Biochemist: The target is an IclR family transcriptional regulator from Pasteurellaceae.

Its sequence is: MTELKGTDNKATRRVLNVIRALKGYSLGGLSNTEIAERLHESPVNITRALAVLIDEGFAIKLDNGRFALSIQVLQIATAHSNECNSAIDRVHQLNQRIAAGALN

The starting design, an 80-residue minibinder, is: SITREEWEALIKAAEAEGDSPENKKTVEQFKAALRLQDVAEKAKKEGLSEEEIIKKAEPEGGFFYDPEDLRDQVIDIINS

The two are predicted to dock like this:
Amino acid sequence: MTELKGTDNKATRRVLNVIRALKGYSLGGLSNTEIAERLHESPVNITRALAVLIDEGFAIKLDNGRFALSIQVLQIATAHSNECNSAIDRVHQLNQRIAAGALN
Amino acid sequence: SITREEWEALIKAAEAEGDSPENKKTVEQFKAALRLQDVAEKAKKEGLSEEEIIKKAEPEGGFFYDPEDLRDQVIDIINS
């Protein structure tokens, strides 16, 4: 067992599983019923999880009454990707300087 | 917490998705959740303890497979 144990919290894990279920449905969304069926959860439990996600800005209710991940999730992932790309660029620049010096 | 108006909007949206068995089950569960909220709110006004409120709400919470989920729902209602 590790020093950092996650608290066993079914409601919190349910919220995270809703995020996973919405992957790939950002344009059309999923209905409450569809999410409930995919996760084998009651629609009431899914509604409670969605309410948390919407309140925190991680999900949105679309005009068609379905639910999708908010752009905030994309912003978080993009910031991480930008950090990785910056590190890769620094490594490539170093390698280019090493290669240039070796040719001279 | 989820308000009465929000439950009513969720029922309307679920009805608009169609008459599949899955959607009908969703509508029935949302209606039960609304009745559960009414029971819990009334019991809170009567001064009942948290455990007494949970016990009173059990008949409307049959759609929960896990008793912990019913407890969480009641706690959310009485703390709203």

What is the site like?

Structural biologist: It centers on a target helix bearing P43, V44, N45, T47 and R48, with further contacts around K10, R14, T33 and R66. The structures are computed rather than measured, so every effect on binding is a prediction too.

Biochemist: The first candidate is D72→E, in the binder's fourth helix. D72 has a backbone hydrogen bond with target R48. Is the mutation worth keeping?

Structural biologist: Not especially; predicted binding barely changes. E72 only grazes target A11 and R48, and retaining the charge may be what makes it tolerable. The starting design remains the parent, the best design so far.

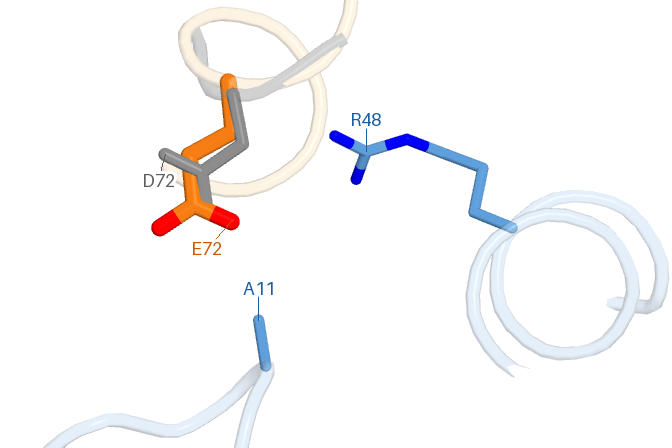
D72→E beside target A11 and R48, with the old side chain gray, the new one orange and target residues blue. Only one of the repeated predictions is pictured each time, with dashes for its possible hydrogen bonds; some don't hold up in repeat predictions, and the text doesn't count them.

Biochemist: Binder I2 rests against target T47 and R48, W7 against V44 and T47, and F30 against N32, P43 and V44, while D66 forms a salt bridge with K10. Any benefit from I2→V + W7→F + F30→I + D66→P?

Structural biologist: None. It's a large predicted liability, and the binder has no reliable placement. Shrinking three hydrophobic side chains while removing a charge probably strips away too much interface, though no single mutation can be blamed.

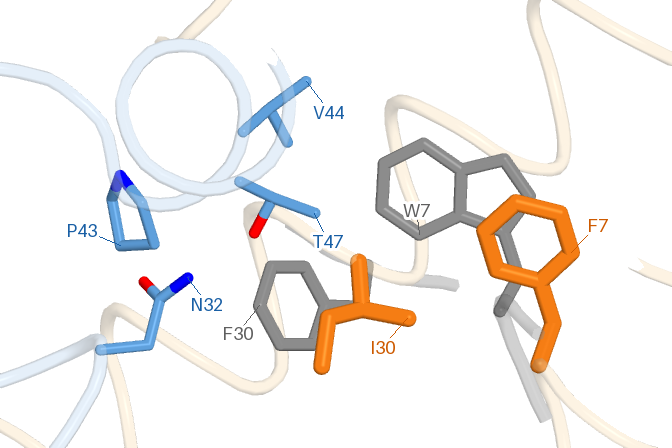
F30→I and W7→F overlaid on the parent's pose, with target N32, P43, V44 and T47.

Biochemist: E22, in the binder's second helix, lies against target E37. Imagine only E22→T differs from the parent. How does affinity compare?

Structural biologist: It's predicted to be lower. T22 touches target T33 and hydrogen-bonds to E37. Elsewhere, binder Q29 gains a hydrogen bond to target S42, but D69 loses its salt bridge to target K10. Threonine branches at its beta carbon, which may sit poorly in this helix.

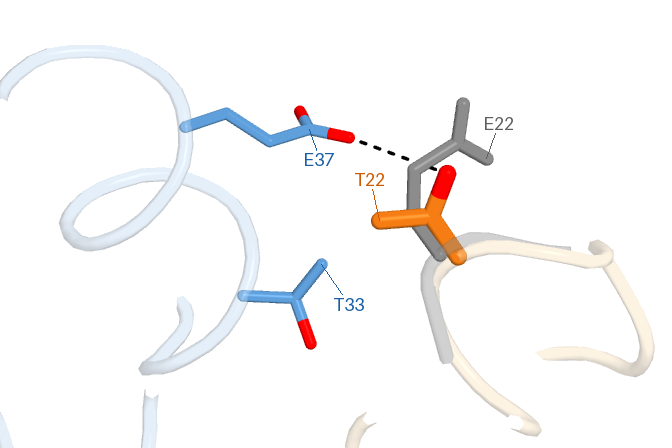
E22→T with target T33 and E37.

Biochemist: At that same contact with target E37, would E22→V be worth adopting?

Structural biologist: No, modeled binding declines. V22 meets target T33 and E37, as threonine does. Both are beta-branched, so I suspect their shape more than their polarity.

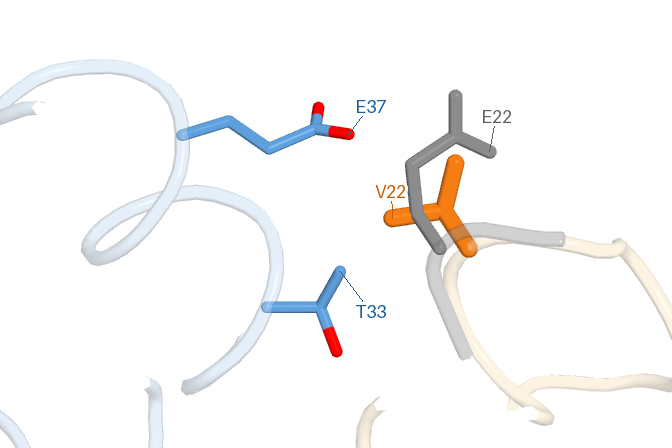
E22→V with target T33 and E37.

Biochemist: D69, in the binder's fourth helix, forms salt bridges with target K10 and R14 and hydrogen-bonds to N45, but sits near the like-charged E41. Any benefit from D69→G?

Structural biologist: None; predicted binding is far worse. G69 merely brushes target R48, binder D66 switches from target K10 to R14, and nearby loop contacts rearrange. The carboxylate likely anchors this basic patch, and glycine may also loosen the helix.

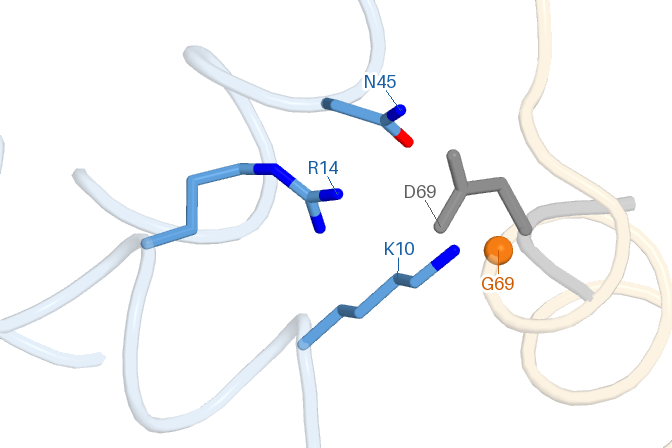
D69→G with target K10, R14 and N45.

Biochemist: W7, in the binder's first helix, covers target V44 and T47. With W7→F alone, how does affinity compare?

Structural biologist: It's expected to be lower. F7 has no lasting target contact, and binder F30 loses touch with target N32. The smaller ring apparently cannot span the gap that tryptophan fills.

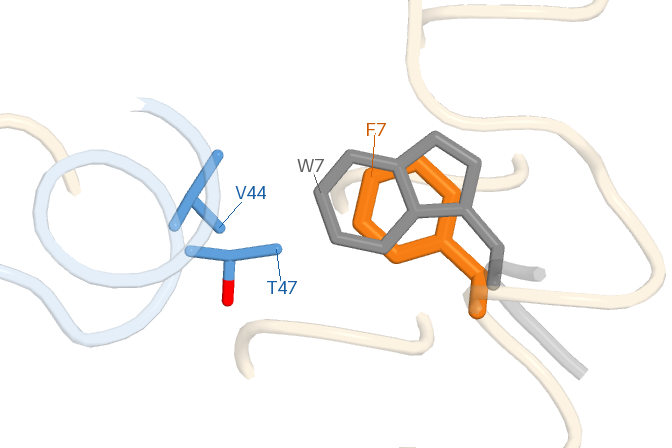
W7→F with target V44 and T47.

Biochemist: F64, in a binder loop, leans on target V44 and N45. Is F64→Q worth keeping?

Structural biologist: Yes, predicted binding improves, and this becomes the parent. Q64 hydrogen-bonds to target N45, while binder Q73 trades its hydrogen bond with target R48 for packing. An amide probably suits the polar N45 better than a phenyl ring does.

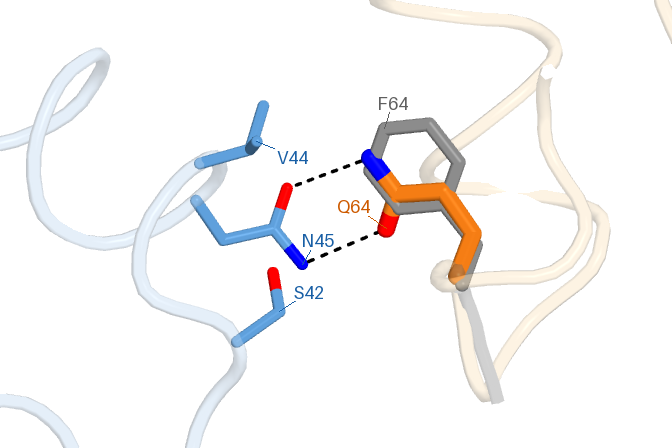
F64→Q with target S42, V44 and N45.

Biochemist: F30, in the binder's second helix, contacts target N32, P43 and V44. Any benefit from F30→M?

Structural biologist: None, it's a predicted liability. M30 retains only N32, and binder D72 and D76 lose their bonds to target R48, despite some gains elsewhere. Leaving the hydrophobic P43 and V44 surface is a plausible cause.

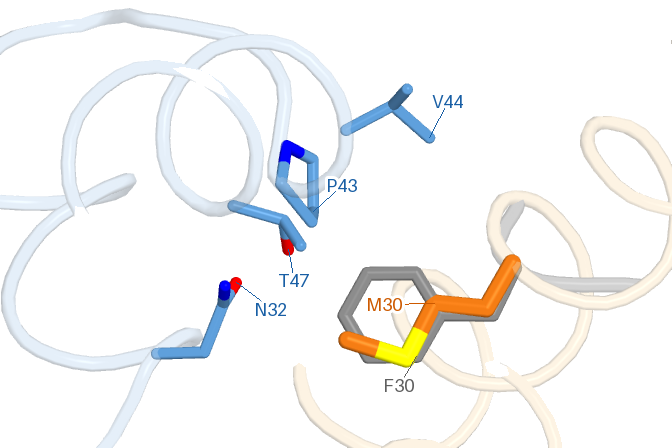
F30→M with target N32, P43, V44 and T47.

Biochemist: Binder loop residue F63 sits on target V44. Picture the parent with just F63→Y. What happens to affinity?

Structural biologist: It's predicted to rise, so the mutation carries forward. Y63 still sits on V44. Binder Q29 gains a hydrogen bond to target S42, and D69 gives up target N45 while packing against K10. The added hydroxyl has no evident target partner, so the contacts don't clearly explain the gain.

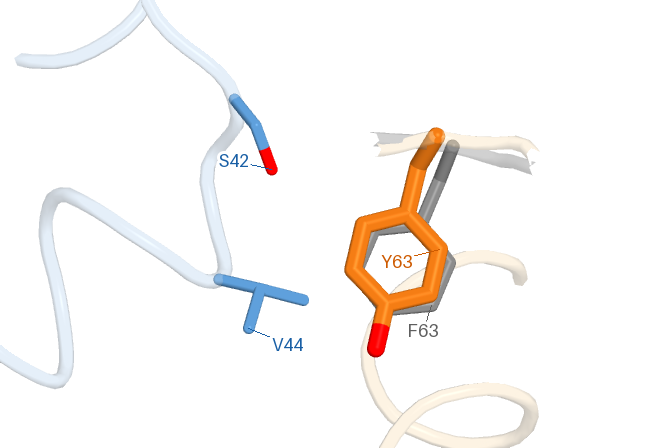
F63→Y with target S42 and V44.

Biochemist: A13, in the binder's first helix, makes no consistent target contact. Would A13→S be worth adopting?

Structural biologist: Not especially; computed binding hardly moves, and the parent stays. S13 just skims target K61, presumably too lightly to matter.

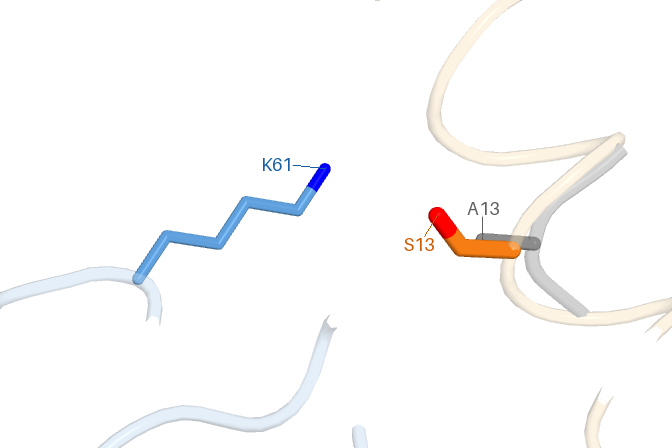
A13→S with target K61.

Biochemist: Binder I2 contacts target T47, R48 and A51. N23 and Q29 hydrogen-bond to target T33 and S42 respectively, and D72 has its backbone bond with R48. Any benefit from I2→Q + N23→F + Q29→L + D72→E?

Structural biologist: None. Predicted binding falls sharply, with no dependable bound arrangement. D72→E alone is roughly neutral on the starting design, so suspicion falls on the others, which make a hydrophobic contact polar and remove hydrogen-bonding groups.

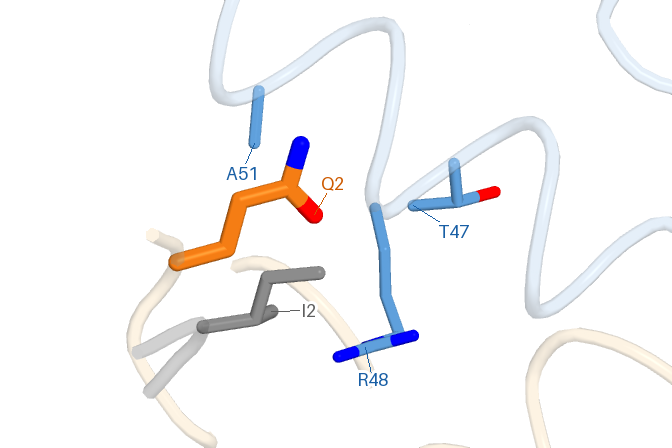
I2→Q overlaid on the parent's pose, with target T47, R48 and A51.

Biochemist: Binder L10 touches target T47, and F30 now meets N32, P43, V44 and T47. Binder A13 and G61 have no stable target partners. How does affinity compare with L10→N + A13→S + F30→L + G61→A?

Structural biologist: Modeled affinity is higher, and all four enter the parent. N10 and S13 hydrogen-bond to target K61, and S13 also rests on G65. L30 keeps target P43 and V44, binder A61 stays out of contact, and Q29 loses its bond to target S42. The polar pair may grip K61 together while leucine preserves the packing that methionine loses, but the credit belongs to the set.

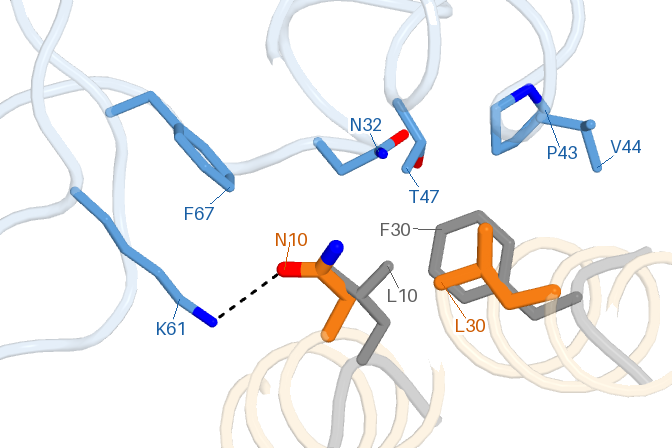
F30→L and L10→N with target N32, P43, V44, T47, K61 and F67.

Biochemist: Binder E22 lies against target E37, with their negative charges close. Is E22→S worth keeping?

Structural biologist: Not especially; predicted binding is about the same, so E22 stays. S22 hydrogen-bonds to E37, and binder A9 gains a backbone hydrogen bond with target K61. These look favorable, so the contacts don't explain the lack of gain.

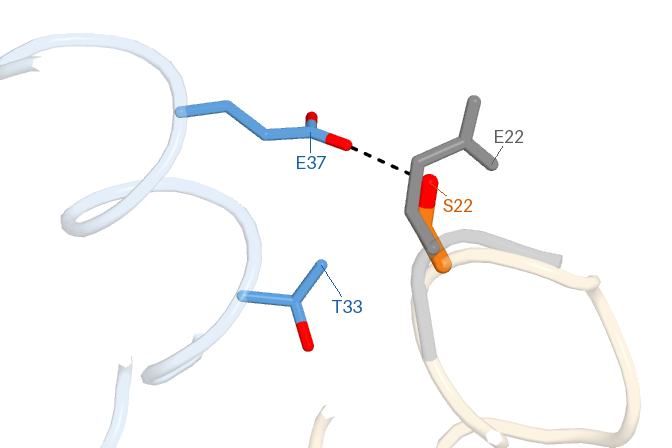
E22→S with target T33 and E37.

Biochemist: A33, in the binder's second helix, nestles against target V44. Any benefit from A33→V?

Structural biologist: None, it's expected to weaken binding. V33 still meets V44 and new contacts appear elsewhere, but binder Q64 loses its hydrogen bond to target N45. The extra bulk may shift a closely fitted interface.

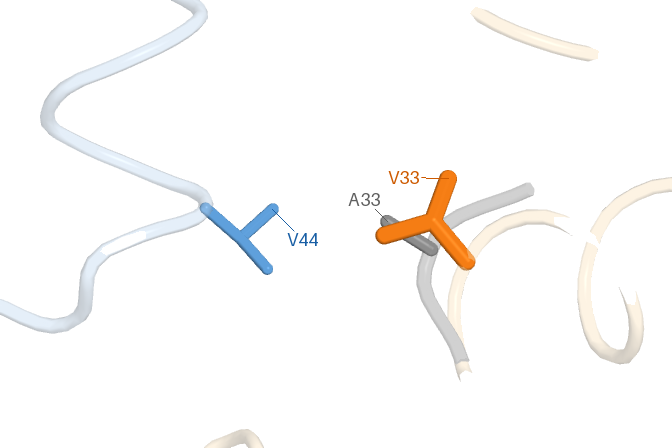
A33→V with target V44.

Biochemist: Binder Q29 grazes target S42, P43 and V44, and Y63 covers V44. D66 and D76 form salt bridges with target K10 and R48 respectively. Imagine Q29→E + Y63→E + D66→G + D76→S. How does affinity compare?

Structural biologist: It's predicted to be far lower. E29 rests on target P43, but E63 and G66 disengage and S76 scarcely reaches R48. Binder Q73 gains hydrogen bonds, yet Q64, D69 and D72 lose theirs or their salt bridge, to target N45, R14 and R48 respectively. Losing charge pairing and aromatic packing together is the likely cost.

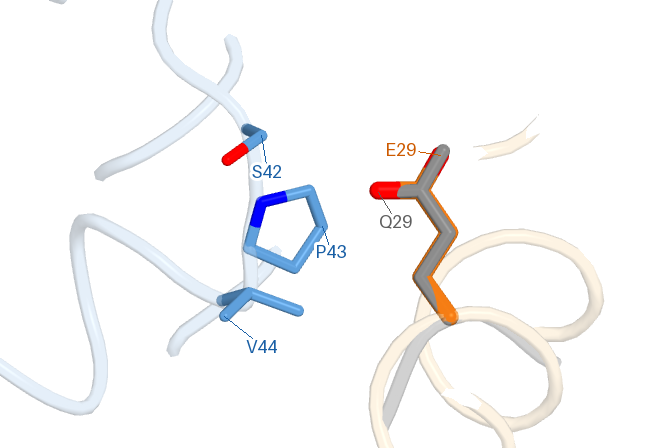
Q29→E with target S42, P43 and V44.

Biochemist: Back at binder E22, beside target E37, would E22→Q be worth adopting?

Structural biologist: Not especially; computed binding barely changes, and the parent stands. Q22 still lies against E37. Taken with serine, this suggests the charge matters little, while beta branching may explain threonine and valine, albeit on an earlier parent.

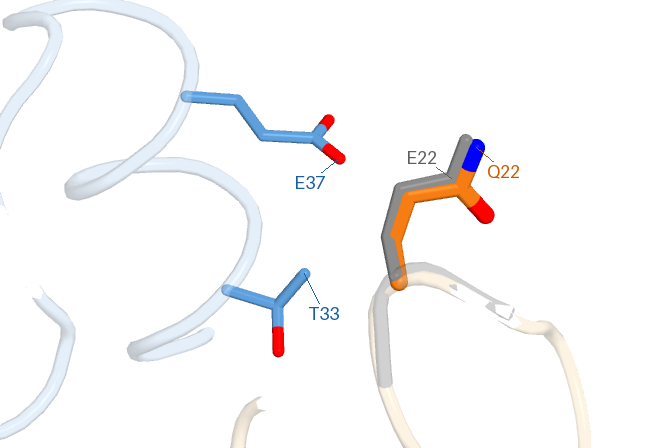
E22→Q with target T33 and E37.

Biochemist: Binder E17 touches target S31 and forms a salt bridge with R66. N23 hydrogen-bonds to target T33, Y63 covers V44, and D76 pairs with R48. Any benefit from E17→R + N23→M + Y63→R + D76→N?

Structural biologist: None. It's a severe predicted liability, with no trustworthy pose from which to read contacts. R17 could repel target R66, and the others remove an amide, an aromatic ring and an acid, but their effects can't be separated.

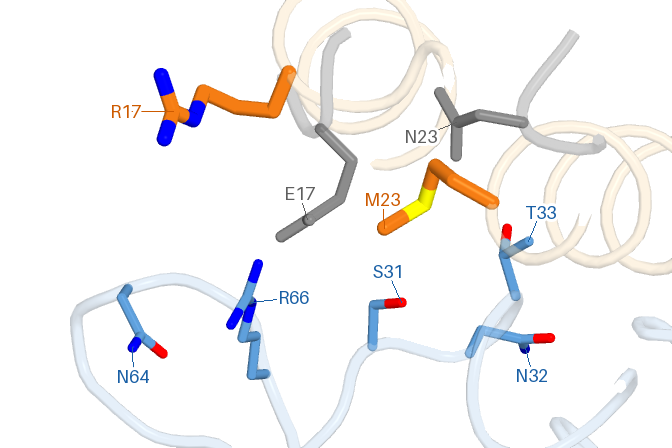
E17→R and N23→M overlaid on the parent's pose, with target S31, N32, T33, N64 and R66.

Biochemist: Which design comes out best overall?

Structural biologist: The one carrying L10→N + A13→S + F30→L + G61→A + F63→Y + F64→Q. Its predicted binding is far better than the starting design's, and its interface is modeled with confidence.

Its sequence is: SITREEWEANIKSAEAEGDSPENKKTVEQLKAALRLQDVAEKAKKEGLSEEEIIKKAEPEAGYQYDPEDLRDQVIDIINS

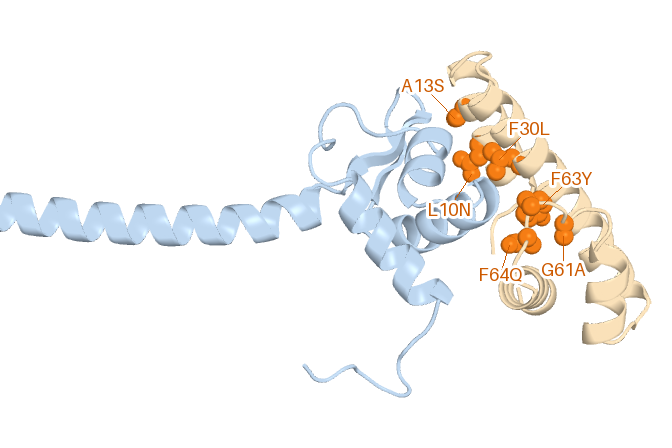
The whole final complex, with the target pale blue, the binder pale orange and side chains that differ from the start as orange spheres.

Biochemist: So what does this target want from a binder?

Structural biologist: The predictions favor a fitted hydrophobic center over target P43, V44 and T47, supplied by binder I2, a large W7, L30, a small A33 and an aromatic Y63.

Around it they favor hydrogen-bonding side chains: binder Q64 for target N45, N23 and T26 for target T33, and N10 and S13 for target K61, though that pair's gain comes only within a combination.

They also favor acids facing the target's basic residues: binder D69 for K10 and R14, D66 for K10, D76 for R48 and E17 for R66. Of these, only D69 has support from a single mutation.

They disfavor phenylalanine at binder position 7, beta branching at 22, methionine at 30, valine at 33, glycine at 69, and giving up several salt bridges or hydrogen bonds at once.